Antibody variants against thiamine biosynthesis protein ThiS

The target, ThiS: MKITFNGQVMECNAQSLQAFISATDAKEPYAVALNGQFVPRSQCQSTILSEGDSIELLSPIQGG

The starting antibody Fv: VH: EVQLVQSGAEVKKPGASVKVSCKASGYTFTDLNIHWVRQAPGQGLEWIGGIKVEYGIYIYRRKFQGRVTMTADTSTSTVYMELSSLRSEDTAVYYCARLEDHSLHYWGQGTLVTVSS VL: DVQVTQSPSSLSASVGDRVTITCRSSQSHEGFGGPTSFSWYLHKPGKAPQLLIYEASTRASGVPDRFSGSGSGTDFTLTISSLQPEDFATYYCMQYYNFTATFGQGTKVEIK

Modelled complex:
């Protein structure tokens, strides 16, 4: 299925939002948004991805 | 020990397609994260795209969108890059490389693709 | 698209010289949680590229101590503290972000 991650279009076969996040190897801390709505980390495993979904990972802006 | 072995050199005419293989061997057969990089004569390194096989993630540099296709055969731990509608400027050495720690730690030996009329 | 500007494009140096190569990314990904990394590669004609530095400052296995990397944000530096004859090569930086990679244009290091 085709998705957008942080504005980048890609093909993805991951079924859940958590599986996709795991594929990124992103480092904590971060927040997750799906189609412009924040998703609590506890809900990522039960959140199913669909064609055209837009995913964003956001981290605090830090000098270190 | 991780090794990436690529298919041999190719000579093609403009408008043809080429399919380069990259066979991975070593410790981590279940987690193929392979990127393709080329270098044309007198030019720098150019990223083409990548595949993370376990998650079925495929991404291509915009310049190659529509001309490049990356596929995998997990039973043989082999990834493929196919470039179509070849032009003379596609003459280059094509490398596959395995991404670890968000960097290209292991590289194939390279495959020379020559496009000439 | 991210652009990575590498400087200088070439340089001439003598054995024993200190060499410094810089890269600047056109885009900081502050506020994005996606993975990002910065790495340096050595490339000689007829050979595959070789990883020198990853995660901005971590030396890859087997890479001599004279190679060091530094930087954060958008500005990154590779330093060769005492140039050796075998360091005669073209050097590339690469930024990785969001499953994509962007190389700098390269710096050809020639012996004077």
């Amino acid at each position: 299925m085709k998705i957008t991650f942080n504005g980048q279009v890609m093909e993805c076969n991951a079924q859940s939002l958590q599986a996709f996040i795991s594929a990124t190897d992103a480092k904590e801390p971060y927040a997750v948004a799906l189609n412009g709505q924040f998703v609590p980390r506890s809900q990522c495993q039960s959140t199913i991805l669909s064609e055209g979904d837009s995913i964003e990972l956001l981290s605090p802006i830090q000098g270190g | 020990e991780v090794q990436l072995v690529q298919s041999g050199a190719e000579v093609k005419k403009p408008g043809a397609s080429v399919k380069v293989s990259c066979k991975a061997s070593g410790y981590t057969f279940t987690d193929l994260n392979i990127h393709w990089v080329r270098q044309a004569p007198g030019q720098g390194l150019e990223w083409i795209g990548g595949i993370k096989v376990e998650y079925g993630i495929y991404i291509y540099r915009r310049k190659f969108q529509g001309r490049v296709t990356m596929t995998a055969d997990t039973s043989t731990s082999t990834v493929y890059m196919e470039l179509s509608s070849l032009r003379s400027e596609d003459t280059a050495v094509y490398y596959c490389a395995r991404l670890e720690d968000h960097s290209l730690h292991y590289w194939g030996q390279g495959t020379l693709v020559t496009v000439s009329s | 698209d991210v652009q990575v500007t590498q400087s200088p494009s070439s340089l001439s140096a003598s054995v024993g010289d200190r060499v410094t190569i810089t890269c600047r990314s056109s885009q900081s990904h502050e506020g994005f949680g996606g993975p990002t990394s910065f790495s340096w590669y050595l490339h000689k004609p007829g050979k595959a590229p070789q990883l020198l530095i990853y995660e901005a400052s971590t030396r890859a296995s087997g890479v001599p101590d004279r190679f060091s990397g530094s930087g954060s944000g958008t500005d990154f530096t590779l330093t060769i503290s005492s140039l050796q004859p075998e360091d005669f090569a073209t050097y590339y930086c690469m930024q990785y972000y969001n499953f994509t990679a962007t190389f700098g244009q390269g710096t050809k290091v020639e012996i004077k």

The site spans strand residues F5 and Q8 to C12 of the target, a helix bearing A19, F20, A23 and T24, and neighboring loops that include N6, N13 and D25. At the start, heavy-chain CDR-H2 pairs its backbone with target E11 and N13 and leans on the helix, while light-chain CDR-L3 covers the area around target F5 and M10. Residues are numbered sequentially along each chain. All structures and binding outcomes here are computer predictions, with nothing measured.

1. What happens when CDR-L1 acquires a side chain through light-chain G34V? The modelled interface improves, and this variant becomes the parent sequence. Glycine has no stable contact, whereas valine rests against target F5, plausibly burying some of its nonpolar ring. Elsewhere, light-chain G33 gains a backbone hydrogen bond with target K27 and heavy-chain H102 bonds to target D25, though some packing on target C12, A19 and F20 is lost.

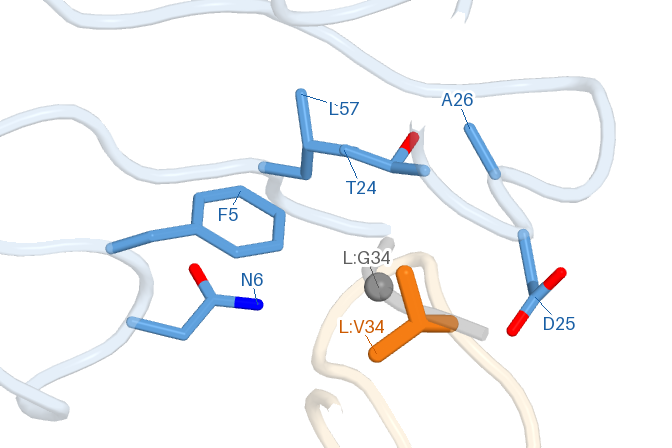
Light-chain G34V is shown near target F5, D25 and L57, with the old residue gray, the new side chain orange and target residues blue. In every panel, a dashed line is a polar contact in that particular model; the text goes by what most predictions agree on, which may be fewer bonds.

2. How does heavy-chain Y55W/Y58I fare together with light-chain Y96F? The predicted effect is positive, and all three swaps are carried forward. Tryptophan keeps tyrosine's contacts with target S22 and A23, adding A19 and a backbone bond to N13. Isoleucine meets target E11 as tyrosine did, while light-chain position 96 loses a faint contact with target D25. This variant alone cannot tell us which swap matters.

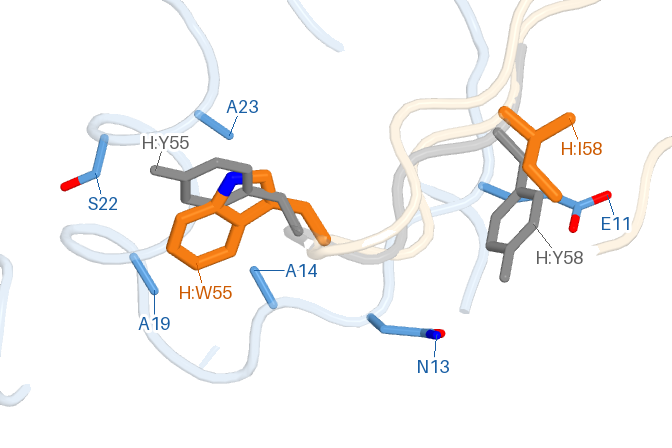
Heavy-chain Y55W/Y58I appears with target E11, N13, A19, S22 and A23.

3. And if heavy-chain W55Y puts the tyrosine back? The calculation favors it, giving a new parent sequence. Tyrosine now holds the backbone bond to target N13 and the contacts with A19 and A23, touching A14 in place of S22. The previous gain therefore seems to come from heavy-chain Y58I, light-chain Y96F or both, although their contacts do not show why.

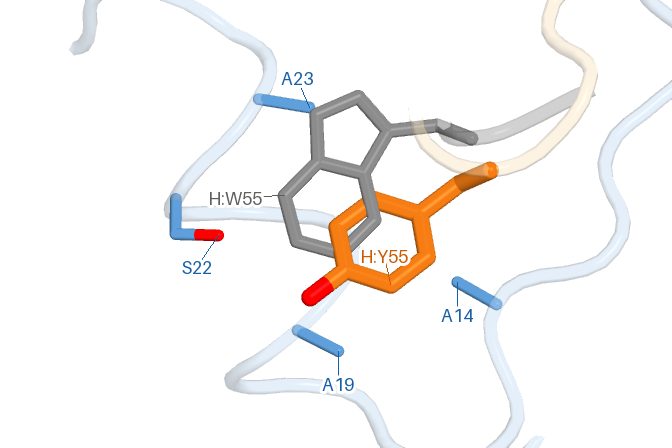
Heavy-chain W55Y is drawn beside target A14, A19, S22 and A23.

4. Does replacing the CDR-L1 proline, in light-chain P35V, make a difference? The swap is predicted to be harmless but brings no gain, so the parent sequence stays. Proline lies against target D25. Valine does too, adding a backbone bond there and reaching target K27, so extra contacts need not mean a better design.

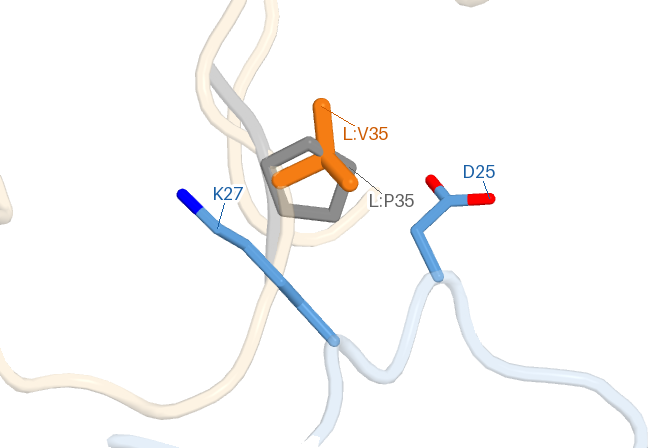
Light-chain P35V is shown with target D25 and K27.

5. What about more polar side chains, heavy-chain I58R/I59Q with light-chain P35K? The result is a large predicted loss, and the variant is dropped. Arginine adds a salt bridge to target E11, glutamine trades packing against target Q8 for a hydrogen bond, and lysine replaces proline's packing against target D25 with a backbone bond. Polar groups must shed water to enter an interface, and glutamine beside the nonpolar target M10 may not repay that cost, but no swap is isolated here.

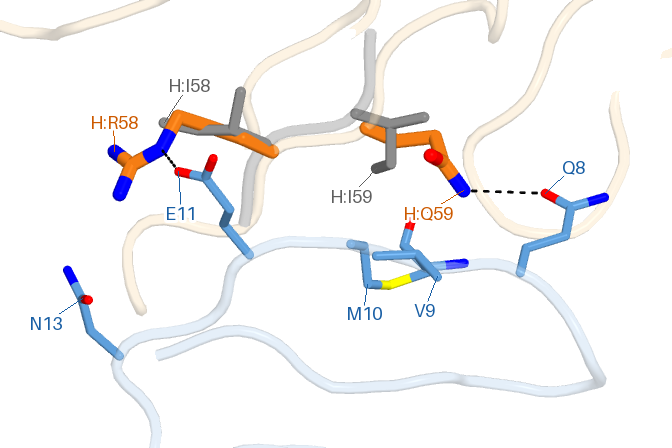
Heavy-chain I58R/I59Q appears alongside target Q8, M10 and E11.

6. How does CDR-H2 respond to heavy-chain K52V? The modelled interface deteriorates, and lysine stays. In the parent sequence it touches target A23, while valine finds no lasting partner. Lysine's reach may matter, as may its charge near target D25, with which it forms a salt bridge in the starting design.

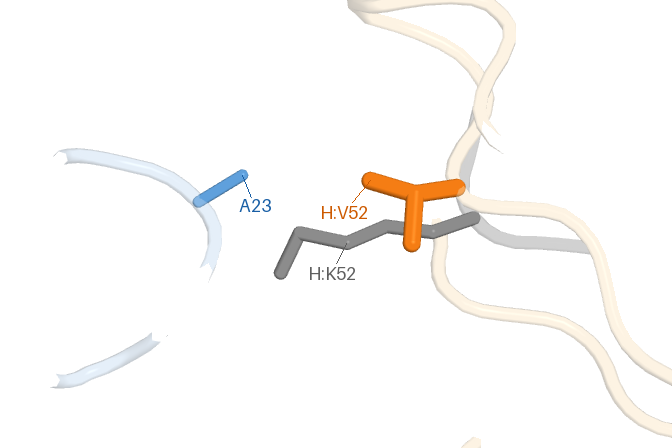
Heavy-chain K52V is drawn with target A23.

7. What follows from combining heavy-chain I59T with light-chain N98Y/F99R? The calculation strongly disfavors the set, and none of it is kept. Threonine retains the contacts with target Q8 and M10, and tyrosine still engages target F5 and N6. Arginine, however, only grazes target M10, where phenylalanine nestled among F5, M10 and T24. Putting a charge into that nonpolar patch is a likely cause, though the other swaps may contribute.

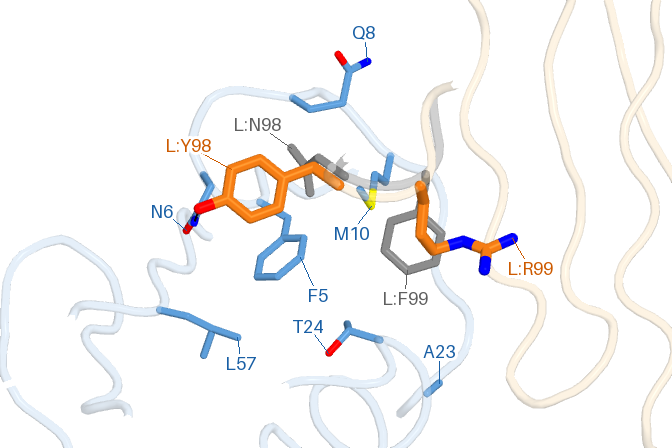
Light-chain N98Y/F99R is shown among target F5, N6, M10 and T24.

8. Does it matter if light-chain F32Q removes a ring from CDR-L1? The predicted effect is neutral, leaving the parent sequence unchanged. Phenylalanine only brushes target N6, L57 and S59, and glutamine makes a backbone hydrogen bond to N6. Apparently this ring has little packing to lose.

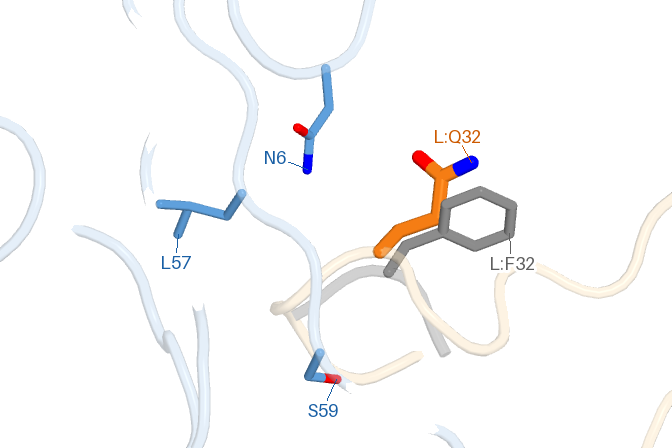
Light-chain F32Q appears with target N6, L57 and S59.

9. Would an aromatic side chain, through heavy-chain K52Y, serve in place of lysine? It is predicted to be very harmful and is discarded. Like valine, tyrosine loses the contact with target A23. Heavy-chain Y55 also gives up its backbone bond to target N13 and its contacts with A14 and A19, although heavy-chain G56 picks up a bond to N13. The ring may both remove lysine's contribution and shift the loop.

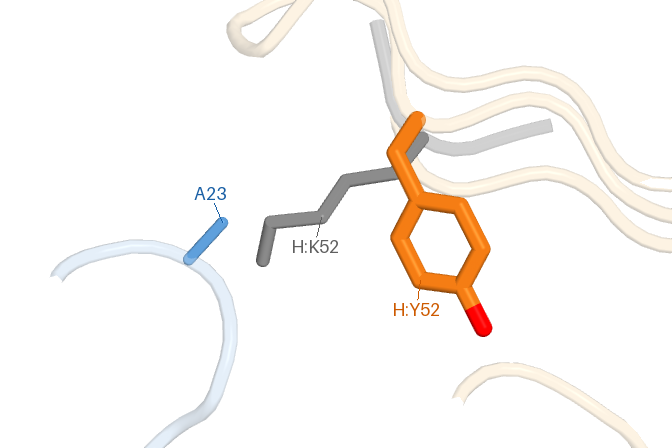
Heavy-chain K52Y is shown near target A23.

10. What does removing a hydroxyl with heavy-chain Y55F do? The modelled interface holds about level, and tyrosine remains. Phenylalanine makes the same backbone bond to target N13 and covers the same alanines, A14, A19 and A23. This small nonpolar surface seems to have no need of the hydroxyl.

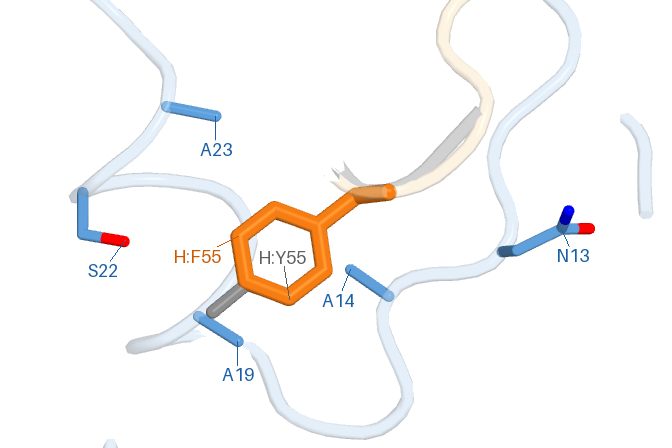
Heavy-chain Y55F is drawn with target N13, A14, A19 and A23.

11. How does CDR-L3 take light-chain Y97Q? The calculation is essentially indifferent, so the parent sequence stands. Tyrosine by now only skims target N6, and glutamine has no settled contact. Nearby, light-chain V34 loses touch with target F5 and light-chain N98 shifts its bonding toward target N6, changes that may offset each other.

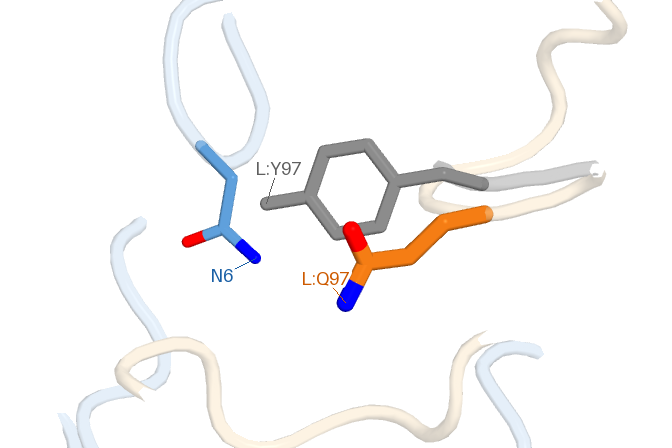
Light-chain Y97Q appears beside target N6.

12. What if side chains grow, with heavy-chain I59F and light-chain V34L/F99Y? The predicted effect is strongly negative, and the swaps are left behind. The heavy-chain phenylalanine keeps target M10 but loses Q8, while leucine extends from target F5 to A26 and L57. Tyrosine leaves target M10 and bonds to the backbone of D25. Added bulk may upset the fit around Q8 and M10, but the blame cannot be assigned to one swap.

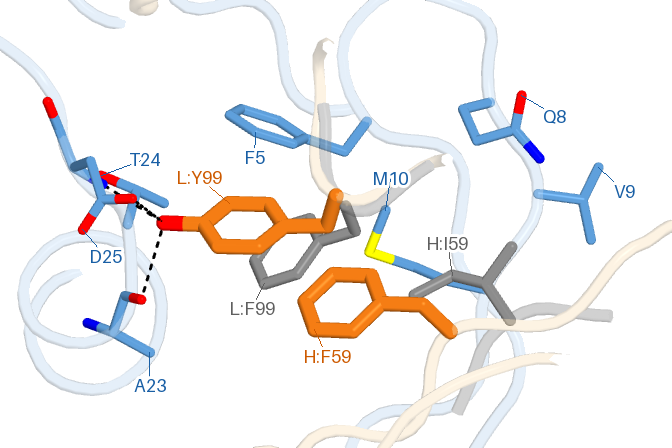
Heavy-chain I59F and light-chain F99Y are shown with target F5, Q8, M10, T24 and D25.

13. Where does heavy-chain I58L with light-chain P35V/F96Y lead? There is no appreciable predicted gain or loss, and nothing is carried forward. Leucine preserves the backbone bond and packing with target E11, valine again adds a backbone bond to target D25 and contact with K27, and tyrosine regains a light touch on D25. Heavy-chain I57 loses target F20. Unless effects cancel, these conservative swaps are tolerated.

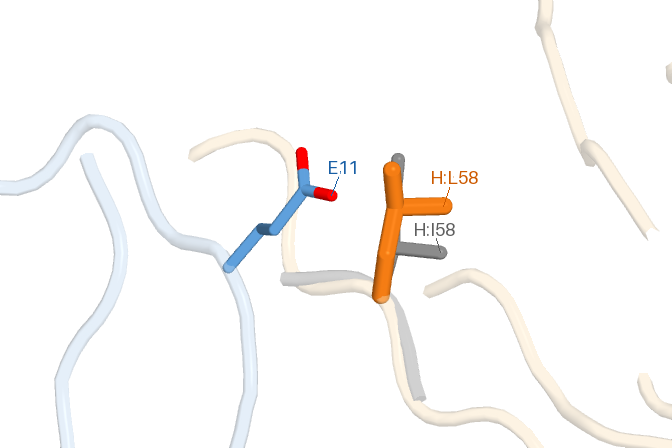
Heavy-chain I58L is drawn next to target E11.

14. What comes of heavy-chain I57N, similar in size but polar? The modelled interface deteriorates sharply, so isoleucine stays. It sits against target C12 and F20, whereas asparagine meets M10 and F20 with no hydrogen bond to the target. An unsatisfied amide in these oily surroundings is probably costly. Heavy-chain Y55 and I58 also lose some packing, and heavy-chain H102 loses its bond to target D25.

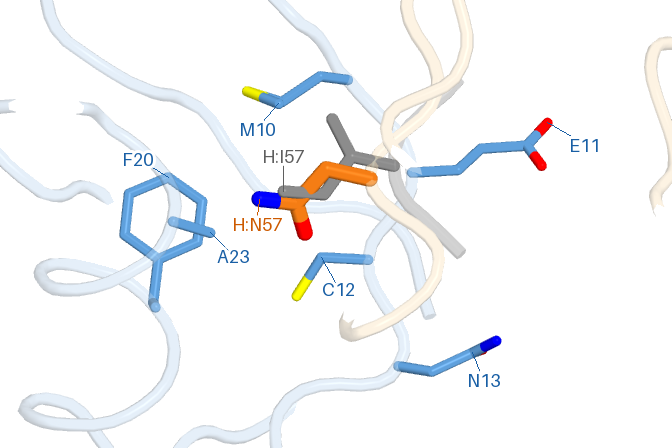
Heavy-chain I57N appears among target M10, C12 and F20.

15. Can a single methyl group, added by light-chain G33A, change anything? It is predicted to be helpful and joins the parent sequence. Alanine keeps glycine's backbone bond with target K27, fits against Y30 and L57, and adds a backbone hydrogen bond to Q62. Light-chain G31 now bonds to target S59, and light-chain F32 meets target Q62. The methyl appears to fill a small nonpolar space and settle the loop.

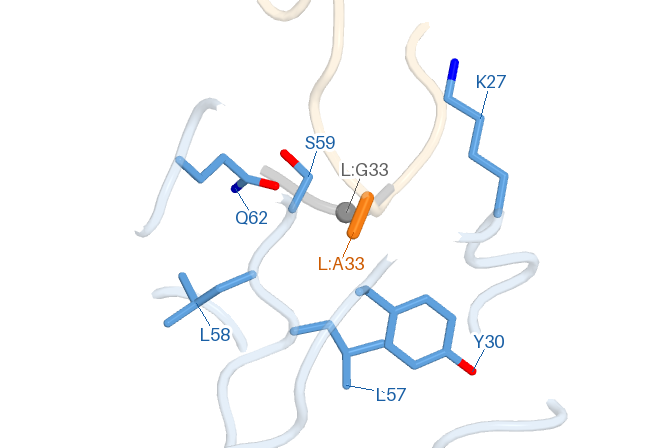
Light-chain G33A is shown with target K27, Y30, L57, S59 and Q62.

16. What happens when light-chain N98G puts a glycine in CDR-L3? A large predicted loss follows, and asparagine is retained. Asparagine hydrogen-bonds to the backbone of target F5 and N6 and lies against F5, and glycine keeps none of this. Those lost contacts, perhaps along with a looser loop, are the likely explanation.

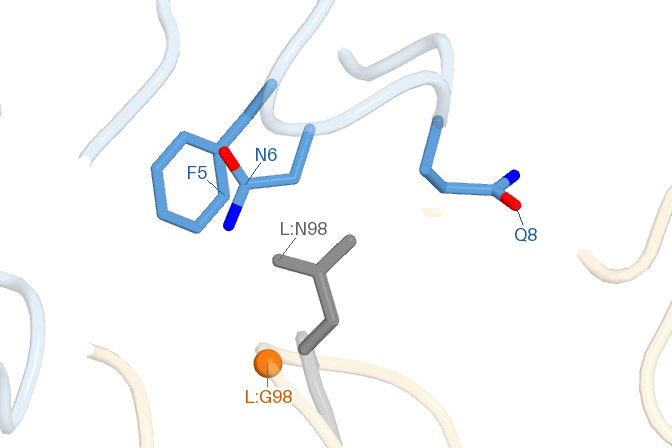
Light-chain N98G is drawn beside target F5, N6 and Q8.

17. How does a smaller, more polar ring fare in light-chain F32H? The prediction hardly moves, and the parent sequence is kept. Phenylalanine now rests on target Q62, while histidine makes only glancing contact with target L57. Together with the glutamine result, this suggests a permissive position.

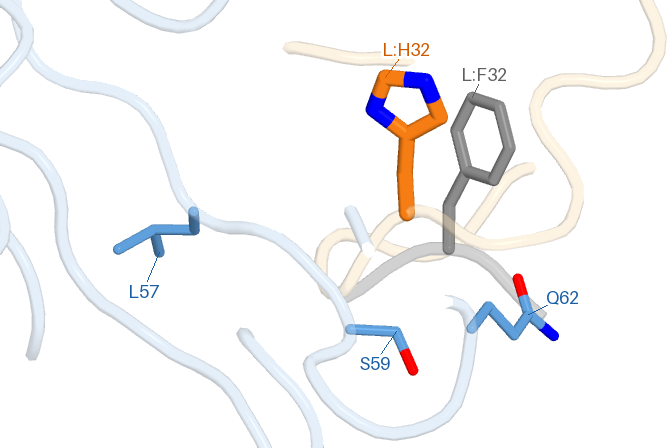
Light-chain F32H appears with target L57, S59 and Q62.

The best design overall is variant 15, which carries heavy-chain Y58I and light-chain G33A/G34V/Y96F. It shows a large predicted gain over the start, and its interface is modelled with confidence.

Its sequence: VH: EVQLVQSGAEVKKPGASVKVSCKASGYTFTDLNIHWVRQAPGQGLEWIGGIKVEYGIIIYRRKFQGRVTMTADTSTSTVYMELSSLRSEDTAVYYCARLEDHSLHYWGQGTLVTVSS VL: DVQVTQSPSSLSASVGDRVTITCRSSQSHEGFAVPTSFSWYLHKPGKAPQLLIYEASTRASGVPDRFSGSGSGTDFTLTISSLQPEDFATYYCMQFYNFTATFGQGTKVEIK

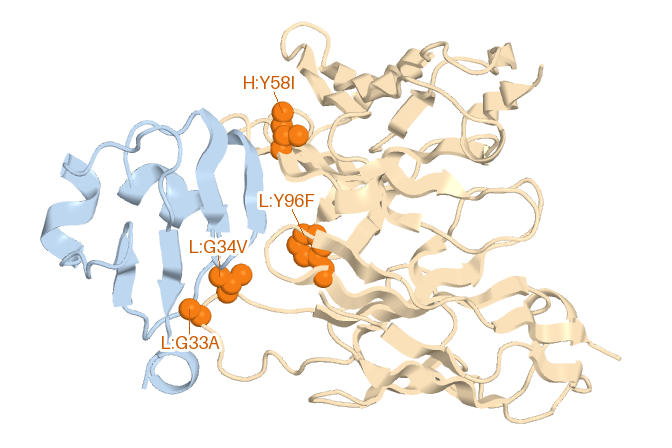
The whole final complex shows the target in pale blue and the antibody in pale orange, with side chains that differ from the start as orange spheres.

What, then, does ThiS want from a binder? In CDR-H2, the predictions favor backbone pairing with target E11 and N13, supported by nonpolar side chains. That means heavy-chain I57 against target C12 and F20, tyrosine or phenylalanine rather than tryptophan at heavy-chain 55, and isoleucine or leucine at heavy-chain 58. At heavy-chain 52, lysine is preferred to valine or tyrosine.

On the light chain, they favor small nonpolar side chains over glycine at 33 and 34, facing target Y30, L57 and F5, and asparagine at 98 to bond with the target backbone. Light-chain F99 and heavy-chain I59 appear to suit the patch around target M10, although they are changed only in combinations. Light-chain 32, 35 and 97 tolerate the alternatives tried.

The predictions argue against a polar residue at heavy-chain 57, against removing the side chain of light-chain N98 and, less certainly, against added charge, polarity or bulk around target M10. A new hydrogen bond or salt bridge is no assurance of stronger predicted binding.